# Mutating a minibinder against a DOT1 domain-containing protein

The target is a DOT1 domain-containing protein from Umbelopsis.

Target sequence, possibly a single domain of the protein: MERFEDVYKESDDFHNDQEDMFPAYIDGVDTTCAPYCPSSANRIYRALSMVNVQPSDHVMDMGSGDGRVCAAAVGEFNAARAVGIETEDYLIEKSWELAKRIMPQDKLDRLEFIQGDFLAPSLASTIKDPRLSVIFLYLLPEFNHLYKDFLIEHYERGTRIVSFTFDLKDIKELQLQQRDELEGIFIYQKLKQ

Starting binder sequence: MLGKLSKKEKKKEIEKIDKILEKLQKLKKGVNKLLKIVREKKKKANESSILSKEDLDKIAERLQKIKGNIIILQFIFARLKNKVKKQ

Backbone model:
């Protein structure tokens, strides 16, 4: 088995900067809400450590890209399940290709990569799954209103919400509990009353 | 006027947009380099440093906001490129 950081650093060879590559040169990237901007392997490791992913966790990545968040959650942190949602077919295919290099089949069985629009009605049962305990997102602030009710519903249930780069301060219901200014990580969690 | 570009005019506009996106990518790389410098200085702040960890966190916060704005601009120009292609 290859190492997570080696496989996903190699996948960054297309990027001159191994963080936050915007795929402006890849035609067909049509995300109204979340362009493909992969976070570095180190940034993802940091975020998973900060949120303290456990073997009991069910993780979702709202725009999974090449699947690196889900792959790290299962492969490196032993999460019970990780689901990635991505609109682009080629990224779904790449997600499986890369994950197979870093983990055995019994861990691969905990992964699911779904092609589709996160807001499509066909995905409603998947995104509303009450077992989801950690949700990752990388959203431009102008699109936060589209996901507000979804995020609040899970947050009220105790799901931890992790945002890259952009805080979610315009969603007043979410309490920020942890942040890393250097890596641009924001973690929201409801405190017990 | 806005909806009636020739094939040659479309190519020229796309090339201009691509140059802007390239410049934005270079700016983002510069911000990431500065964040790496702040990261290294923060590791050394307990040893001997004029800048406190709190000062370095403030700098990192501002750099991340600049990076966020560059990403927003990249998205805007990527959408504009698609608009030109569809004409």
């Amino acid at each position: 088995m290859e190492r997570f950081e080696d496989v996903y650093k190699e996948s960054d060879d297309f990027h001159n900067d191994q963080e936050d590559m915007f795929p402006a040169y890849i035609d067909g990237v049509d995300t109204t809400c979340a362009p493909y901007c992969p976070s570095s392997a180190n940034r993802i490791y940091r975020a998973l450590s900060m949120v303290n992913v456990q073997p009991s966790d069910h993780v979702m990545d709202m725009g999974s890209g090449d699947g690196r968040v889900c792959a790290a959650a299962v492969g490196e942190f032993n999460a019970a399940r990780a689901v990635g949602i991505e609109t682009e077919d080629y990224l779904i295919e790449k997600s499986w290709e890369l994950a197979k290099r870093i983990m055995p089949q019994d861990k691969l069985d905990r992964l699911e990569f779904i092609q589709g629009d996160f807001l499509a009605p066909s995905l409603a049962s998947t995104i509303k799954d009450p077992r989801l305990s950690v949700i990752f997102l990388y959203l431009l602030p102008e699109f936060n209103h589209l996901y507000k009710d979804f995020l609040i519903e899970h947050y009220e249930r105790g799901t931890r919400i992790v945002s890259f780069t952009f805080d979610l301060k315009d969603i007043k219901e979410l309490q920020l509990q942890q942040r890393d200014e250097l890596e641009g990580i924001f973690i929201y969690q409801k405190l017990k009353q | 006027m806005l909806g009636k570009l020739s094939k040659k005019e479309k190519k020229k506009e796309i090339e201009k947009i691509d140059k802007i996106l390239e410049k934005l990518q270079k700016l983002k790389k510069g911000v990431n380099k500065l964040l790496k410098i702040v990261r290294e200085k923060k590791k050394k702040a307990n040893e001997s440093s004029i800048l406190s960890k709190e000062d370095l966190d403030k700098i990192a916060e501002r750099l991340q906001k600049i990076k966020g704005n560059i990403i927003i601009l990249q998205f805007i120009f990527a959408r504009l490129k698609n608009k030109v292609k569809k004409q």

All structures and binding effects described here are computed predictions, not measurements.

## The first helix and the contacts around target Leu182

The first mutant, Glu22→Val in the binder's first helix, leaves predicted binding about unchanged. Glu22 only grazes target Tyr25, and valine finds no lasting partner. Binder Lys29 also loses touch with target Asp17, at no apparent cost. The starting design is kept.

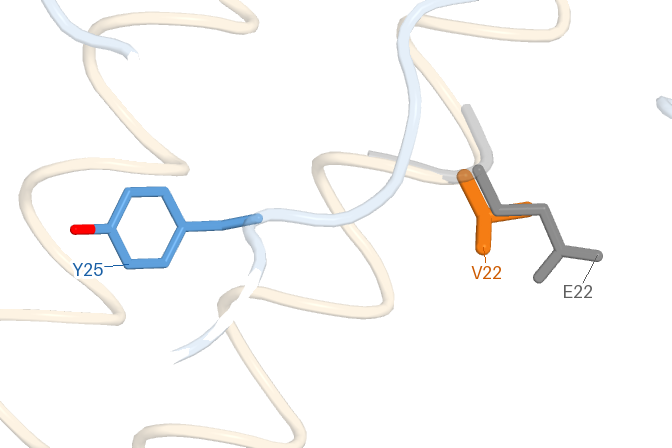
Glu22→Val beside target Tyr25, with the old side chain gray, the new one orange and the target blue. Throughout, dashed lines are the polar contacts of just the one model drawn; some don't hold up in repeat predictions, and the text doesn't count them.

Lys4→Phe + Gln64→Met is predicted to boost binding and becomes the best design so far. Position 4, in a binder loop, has no stable target contact with either side chain. On the second helix, Gln64 hydrogen-bonds to the backbone of target Leu182 and rests against Gly184. Methionine gives up that bond and lies against target Thr165, Glu183 and Gly184. The contacts point to position 64, although this mutant alone cannot separate the two mutations.

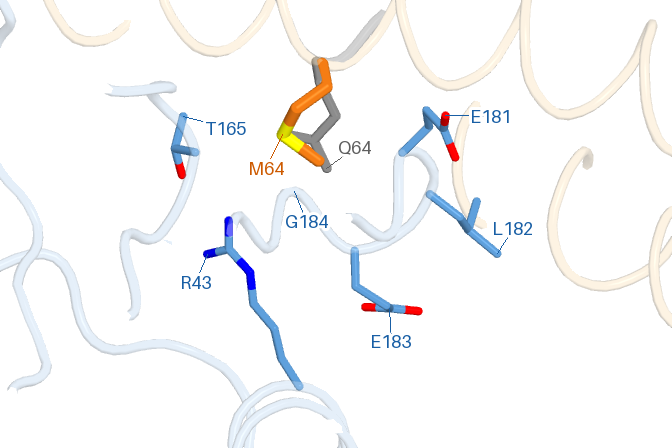
Gln64→Met among target Thr165, Leu182, Glu183 and Gly184.

With Met64→Gln, the modelled interaction gets weaker, so Met64 stays. Glutamine recovers its bond to the target Leu182 backbone but loses the contacts with Thr165 and Glu183, and a salt bridge gained between binder Lys85 and target Asp27 does not compensate. Because Phe4 is still present, this reversal isolates the benefit of methionine. A hydrogen bond must repay the cost of stripping water from its partners, so a flexible nonpolar chain may be the better bargain here.

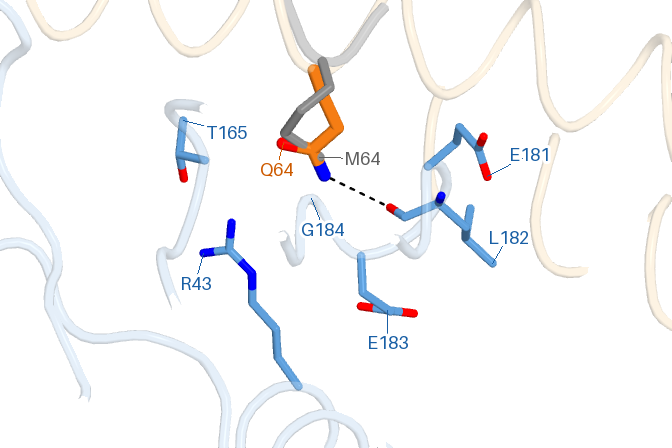
Met64→Gln with target Thr165, Leu182, Glu183 and Gly184.

Arg39→Gln, on the first helix, makes predicted affinity far lower and is dropped. Arginine lies along target Leu182 and forms a salt bridge with Glu183, whereas the shorter, neutral glutamine only skims Asp180, Glu181 and Leu182. The binder shifts, and its Val38 and Ala60 come away from Leu182. New salt bridges elsewhere do not make up the loss, which suggests that arginine's reach and charge help anchor the binder on this acidic loop.

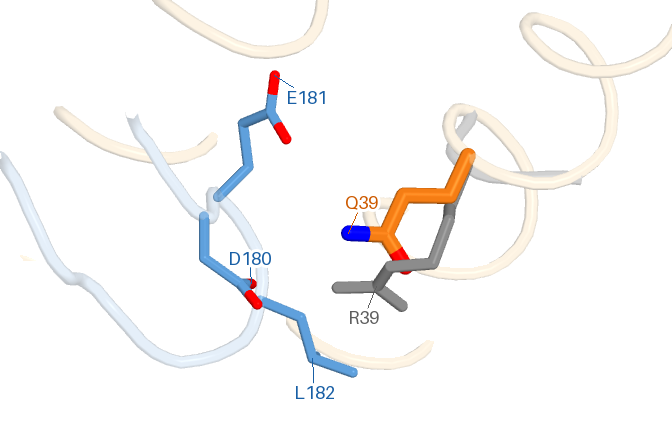
Arg39→Gln near target Asp180, Glu181 and Leu182, with the old binder overlaid on the new pose.

## The patch around target Phe143 and outlying binder positions

Predicted binding is essentially unchanged by Phe75→Tyr on the second helix. Either ring sits against target Leu140 and Phe143, so this hydrophobic patch seems to accept the added hydroxyl without rewarding it. Phe75 is retained.

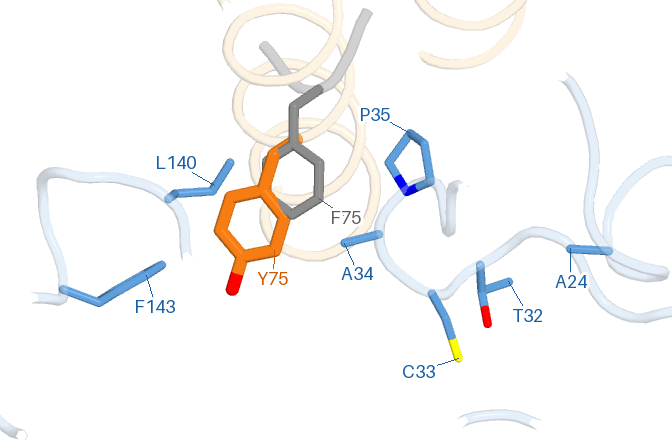
Phe75→Tyr with target Thr32, Pro35, Leu140 and Phe143.

Phe4→Lys restores the original loop residue, and predicted affinity hardly moves. Neither side chain holds on to the target, which supports Met64 as the source of the earlier gain. The best design so far keeps Phe4, apparently as a passenger.

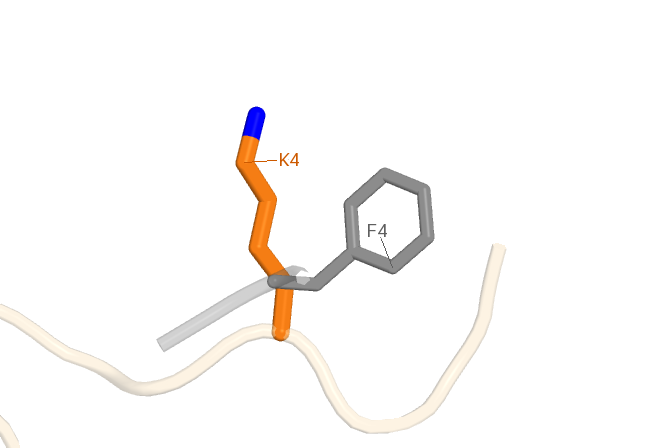
Phe4→Lys, with no target residue near enough to be drawn.

Asp57→Asn + Arg79→His, both on the second helix, leaves the modelled interaction about as strong as before, and neither is adopted. Asparagine stays against target Glu181 while removing a negative charge from beside it. Histidine loses the salt bridges that Arg79 makes with target Asp30 and Glu142. A gain and a loss may be cancelling, or both mutations may matter little.

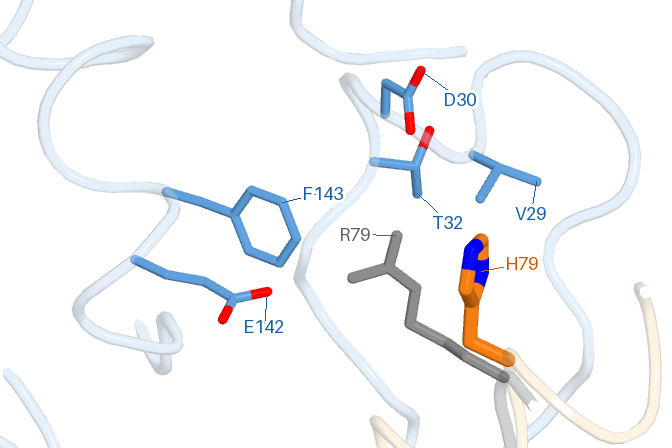
Arg79→His near target Asp30, Thr32, Glu142 and Phe143.

For Ile76→Arg, predicted binding is improved, and the mutant becomes the best design so far. Isoleucine at this second-helix position makes no persistent contact with the target, but arginine reaches Glu142 and forms a salt bridge. The likely benefit is that an unused position now complements an acidic neighbor without sacrificing an existing contact.

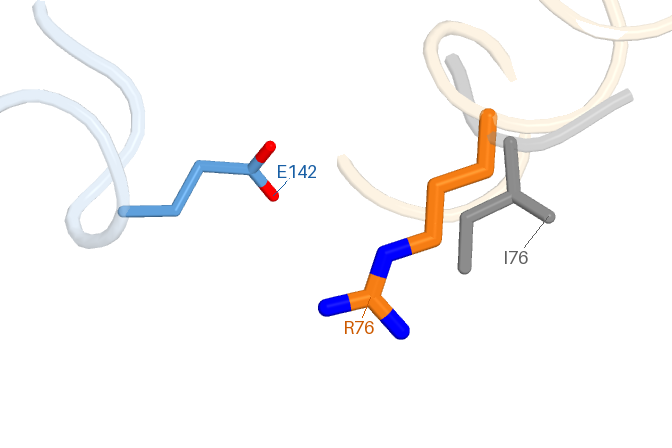
Ile76→Arg beside target Glu142.

Ile72→Asp + Phe75→Val is predicted to diminish binding greatly and is discarded. On the second helix, Ile72 leans on target Phe166; aspartate loses that nonpolar contact and brings a negative charge close to target Glu142. Phe75 touches target Phe22, Leu140 and Phe143 in the best design so far, while the smaller valine meets Pro35 and Leu140. The binder also moves, and its Ile71 leaves target Phe22. Charge repulsion and lost hydrophobic contact are both plausible causes, and their shares cannot be separated.

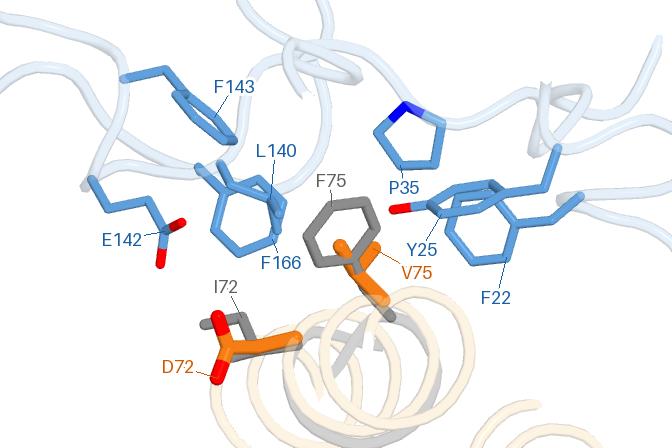
Ile72→Asp + Phe75→Val among target Phe22, Pro35, Leu140, Glu142, Phe143 and Phe166.

## The surfaces near target Phe166 and Tyr25

With Leu21→Phe + Gly68→Asp, the modelled interaction gets much weaker, and the pair is not kept. On the first helix, Phe21 reaches target Pro23, where leucine has no regular contact. On the second, Gly68 lies just within reach of target Thr165 and Phe166, and aspartate presses against the Phe166 ring. The binder settles differently, losing the salt bridge from its Arg39 to target Glu183 and the hydrogen bond from its Lys28 to the target Asp20 backbone. There may be too little room for a charged side chain at position 68, but the bulkier Phe21 could also be responsible.

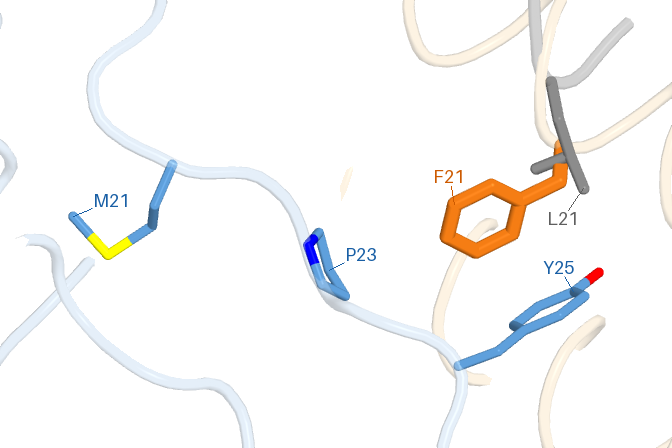
Leu21→Phe with target Met21, Pro23 and Tyr25.

Ala78→Gly, on the second helix, has little effect on predicted affinity. Alanine has no consistent target partner in this design, and glycine only brushes target Tyr25. Binder Ile71 and Phe75 both lose contact with target Phe22, suggesting that those contacts are dispensable. Ala78 remains.

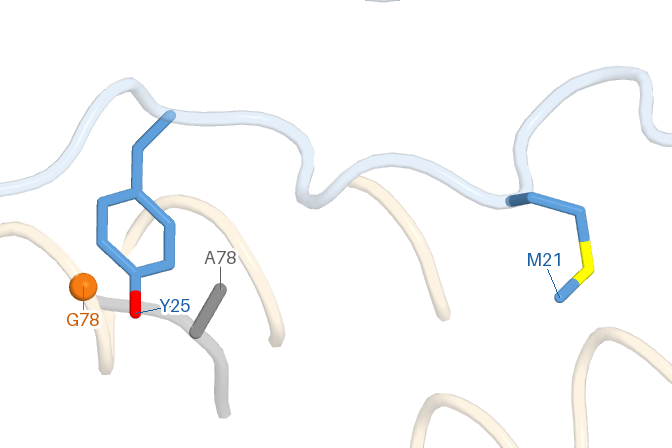
Ala78→Gly near target Met21 and Tyr25.

## The target loops around Glu181 and Asn16

Lys42→His + Asp57→Leu gives higher predicted affinity, and both mutations are carried forward. On the first helix, His42 settles against target Leu182, which lysine scarcely reaches. On the second, Leu57 removes the negative charge next to target Glu181 and contacts both Glu181 and Leu182. Binder Arg39 gains a hydrogen bond to the Leu182 backbone, although binder Val38 and Ala60 give up some contact with this loop.

Closer nonpolar contact around target Leu182 is a reasonable explanation. The earlier Asn57 also removes the charge and brings no net gain, but it comes paired with His79, so the effect of position 57 alone is unknown.

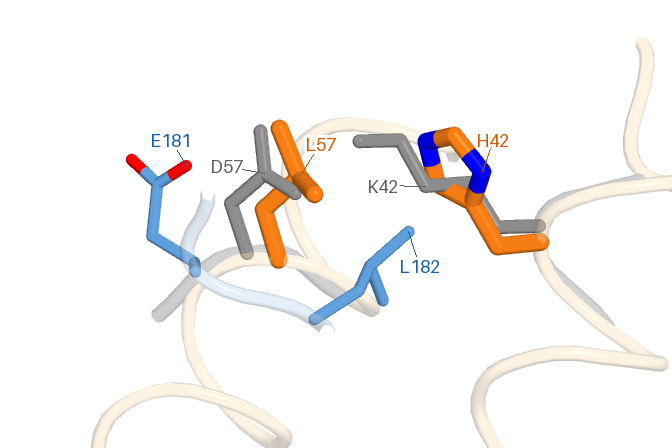
Lys42→His + Asp57→Leu beside target Glu181 and Leu182.

Lys29→Glu reverses a charge on the first helix, and predicted binding is much the same. Lysine makes only glancing contact with target Asn16, and glutamate makes none that lasts, so the position appears peripheral. The best design so far keeps Lys29.

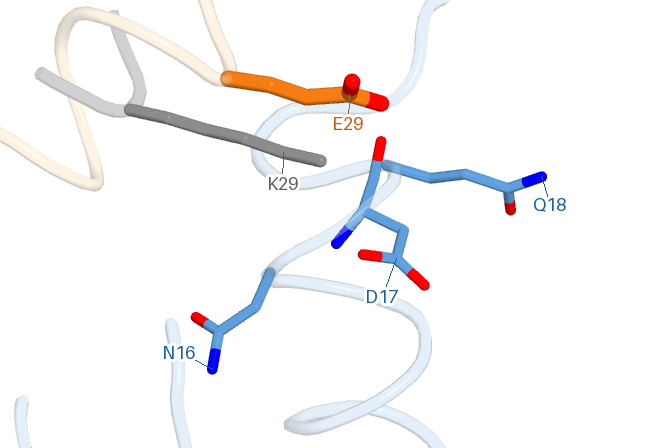
Lys29→Glu near target Asn16, Asp17 and Gln18.

After Met64→Arg, predicted binding is weaker, and methionine is retained. Arginine hydrogen-bonds to the backbone of target Thr165, touches Thr165 and Phe186, and forms a salt bridge with Glu181. However, methionine's contacts with target Glu183 and Gly184 disappear. Binder Leu57 also parts from target Glu181, while binder Glu61 loses its salt bridge to target Arg179 and sits near the like charge of Glu181. With glutamine and arginine both falling short, this site seems to prefer a nonpolar occupant, and new bonds have to be weighed against what they disturb.

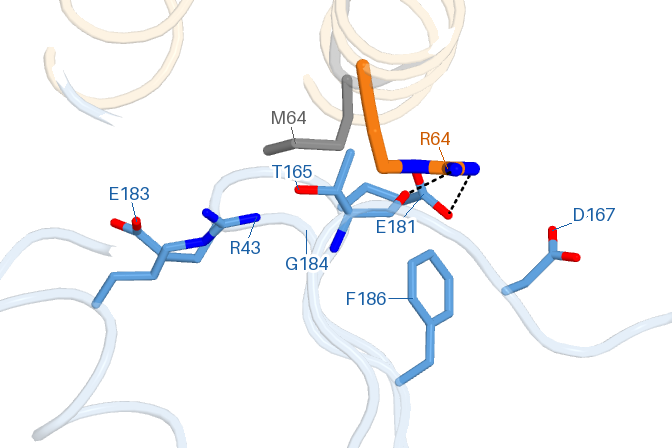
Met64→Arg among target Thr165, Glu181, Glu183, Gly184 and Phe186.

Leu35→Lys, on the first helix, is predicted to diminish binding and is set aside. Leucine lightly touches target Leu182. Lysine hydrogen-bonds to that residue's backbone, while binder Arg39 loses its own bond to it. Lysine may be displacing a better-placed donor, and it also puts another positive charge one helical turn from Arg39.

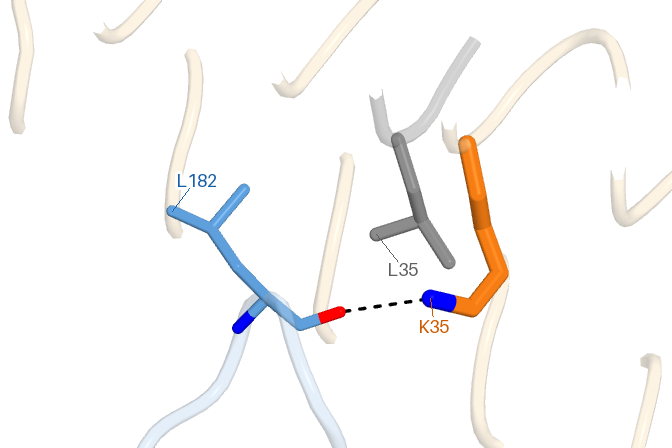
Leu35→Lys beside target Leu182.

## The second helix between target Tyr25 and Phe143

Gln74→Glu + Phe75→Tyr leaves predicted binding roughly unchanged, so neither is carried forward. Gln74 has no settled target contact, whereas glutamate rests against target Tyr25 and hydrogen-bonds to it. Tyr75 keeps the ring's contacts with target Pro35, Leu140 and Phe143, trading Pro23 and Thr32 for Phe22 and Glu142. Binder Leu21 and Asn82 also gain contacts with target Tyr25 and Thr31, respectively. Tyrosine again seems tolerated, but the contacts do not explain why these additions bring no benefit.

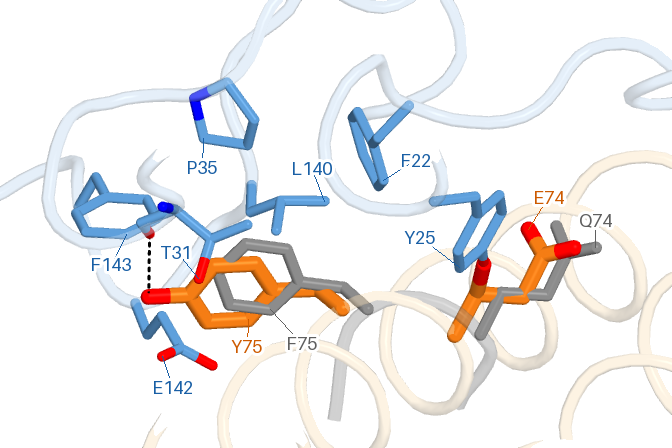
Gln74→Glu + Phe75→Tyr with target Phe22, Tyr25, Pro35, Leu140, Glu142 and Phe143.

## The whole interface

The best design overall carries Lys4→Phe + Lys42→His + Asp57→Leu + Gln64→Met + Ile76→Arg. Its predicted binding is far stronger than that of the starting design, and its interface is modelled with confidence.

Final binder sequence: MLGFLSKKEKKKEIEKIDKILEKLQKLKKGVNKLLKIVREKHKKANESSILSKEDLLKIAERLMKIKGNIIILQFRFARLKNKVKKQ

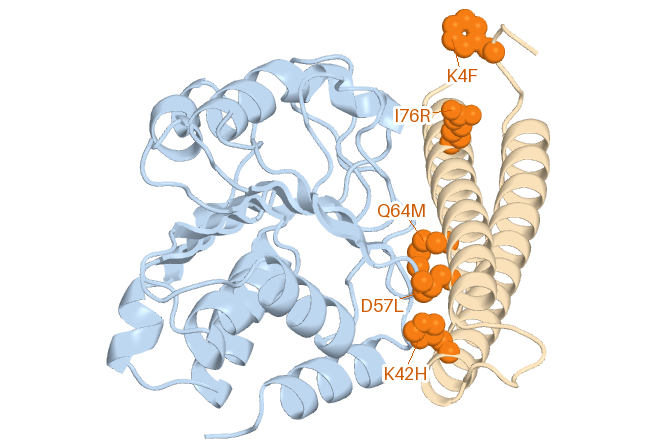
The final complex, with the target pale blue, the binder pale orange and the side chains that differ from the start as orange spheres.

The predictions favor a binder that holds two regions of this target. At the loop around target Leu182, they favor a long, positive arginine at binder position 39 to pair with target Glu183, and a flexible, nonpolar methionine at 64. Binder His42 and Leu57, favored as a pair, close around Leu182. Binder Glu61 adds a salt bridge to target Arg179, though no mutant tests it directly.

At the hydrophobic surface formed by target Leu140, Phe143 and Phe166, the favored design places isoleucines at binder positions 71 and 72 and an aromatic ring at 75, where phenylalanine and tyrosine do about equally well. Arginine at 76 improves predicted binding, apparently by pairing with target Glu142 at the edge of that surface.

The predictions argue against glutamine at binder position 39, glutamine or arginine at 64, and lysine at 35. They also warn against Asp72 with Val75 and Asp68 with Phe21, each known only as a pair. The mutations tried at peripheral positions 4, 22, 29 and 78 make little difference, and extra contacts are not favored when they come at the expense of those around binder Arg39 and Met64.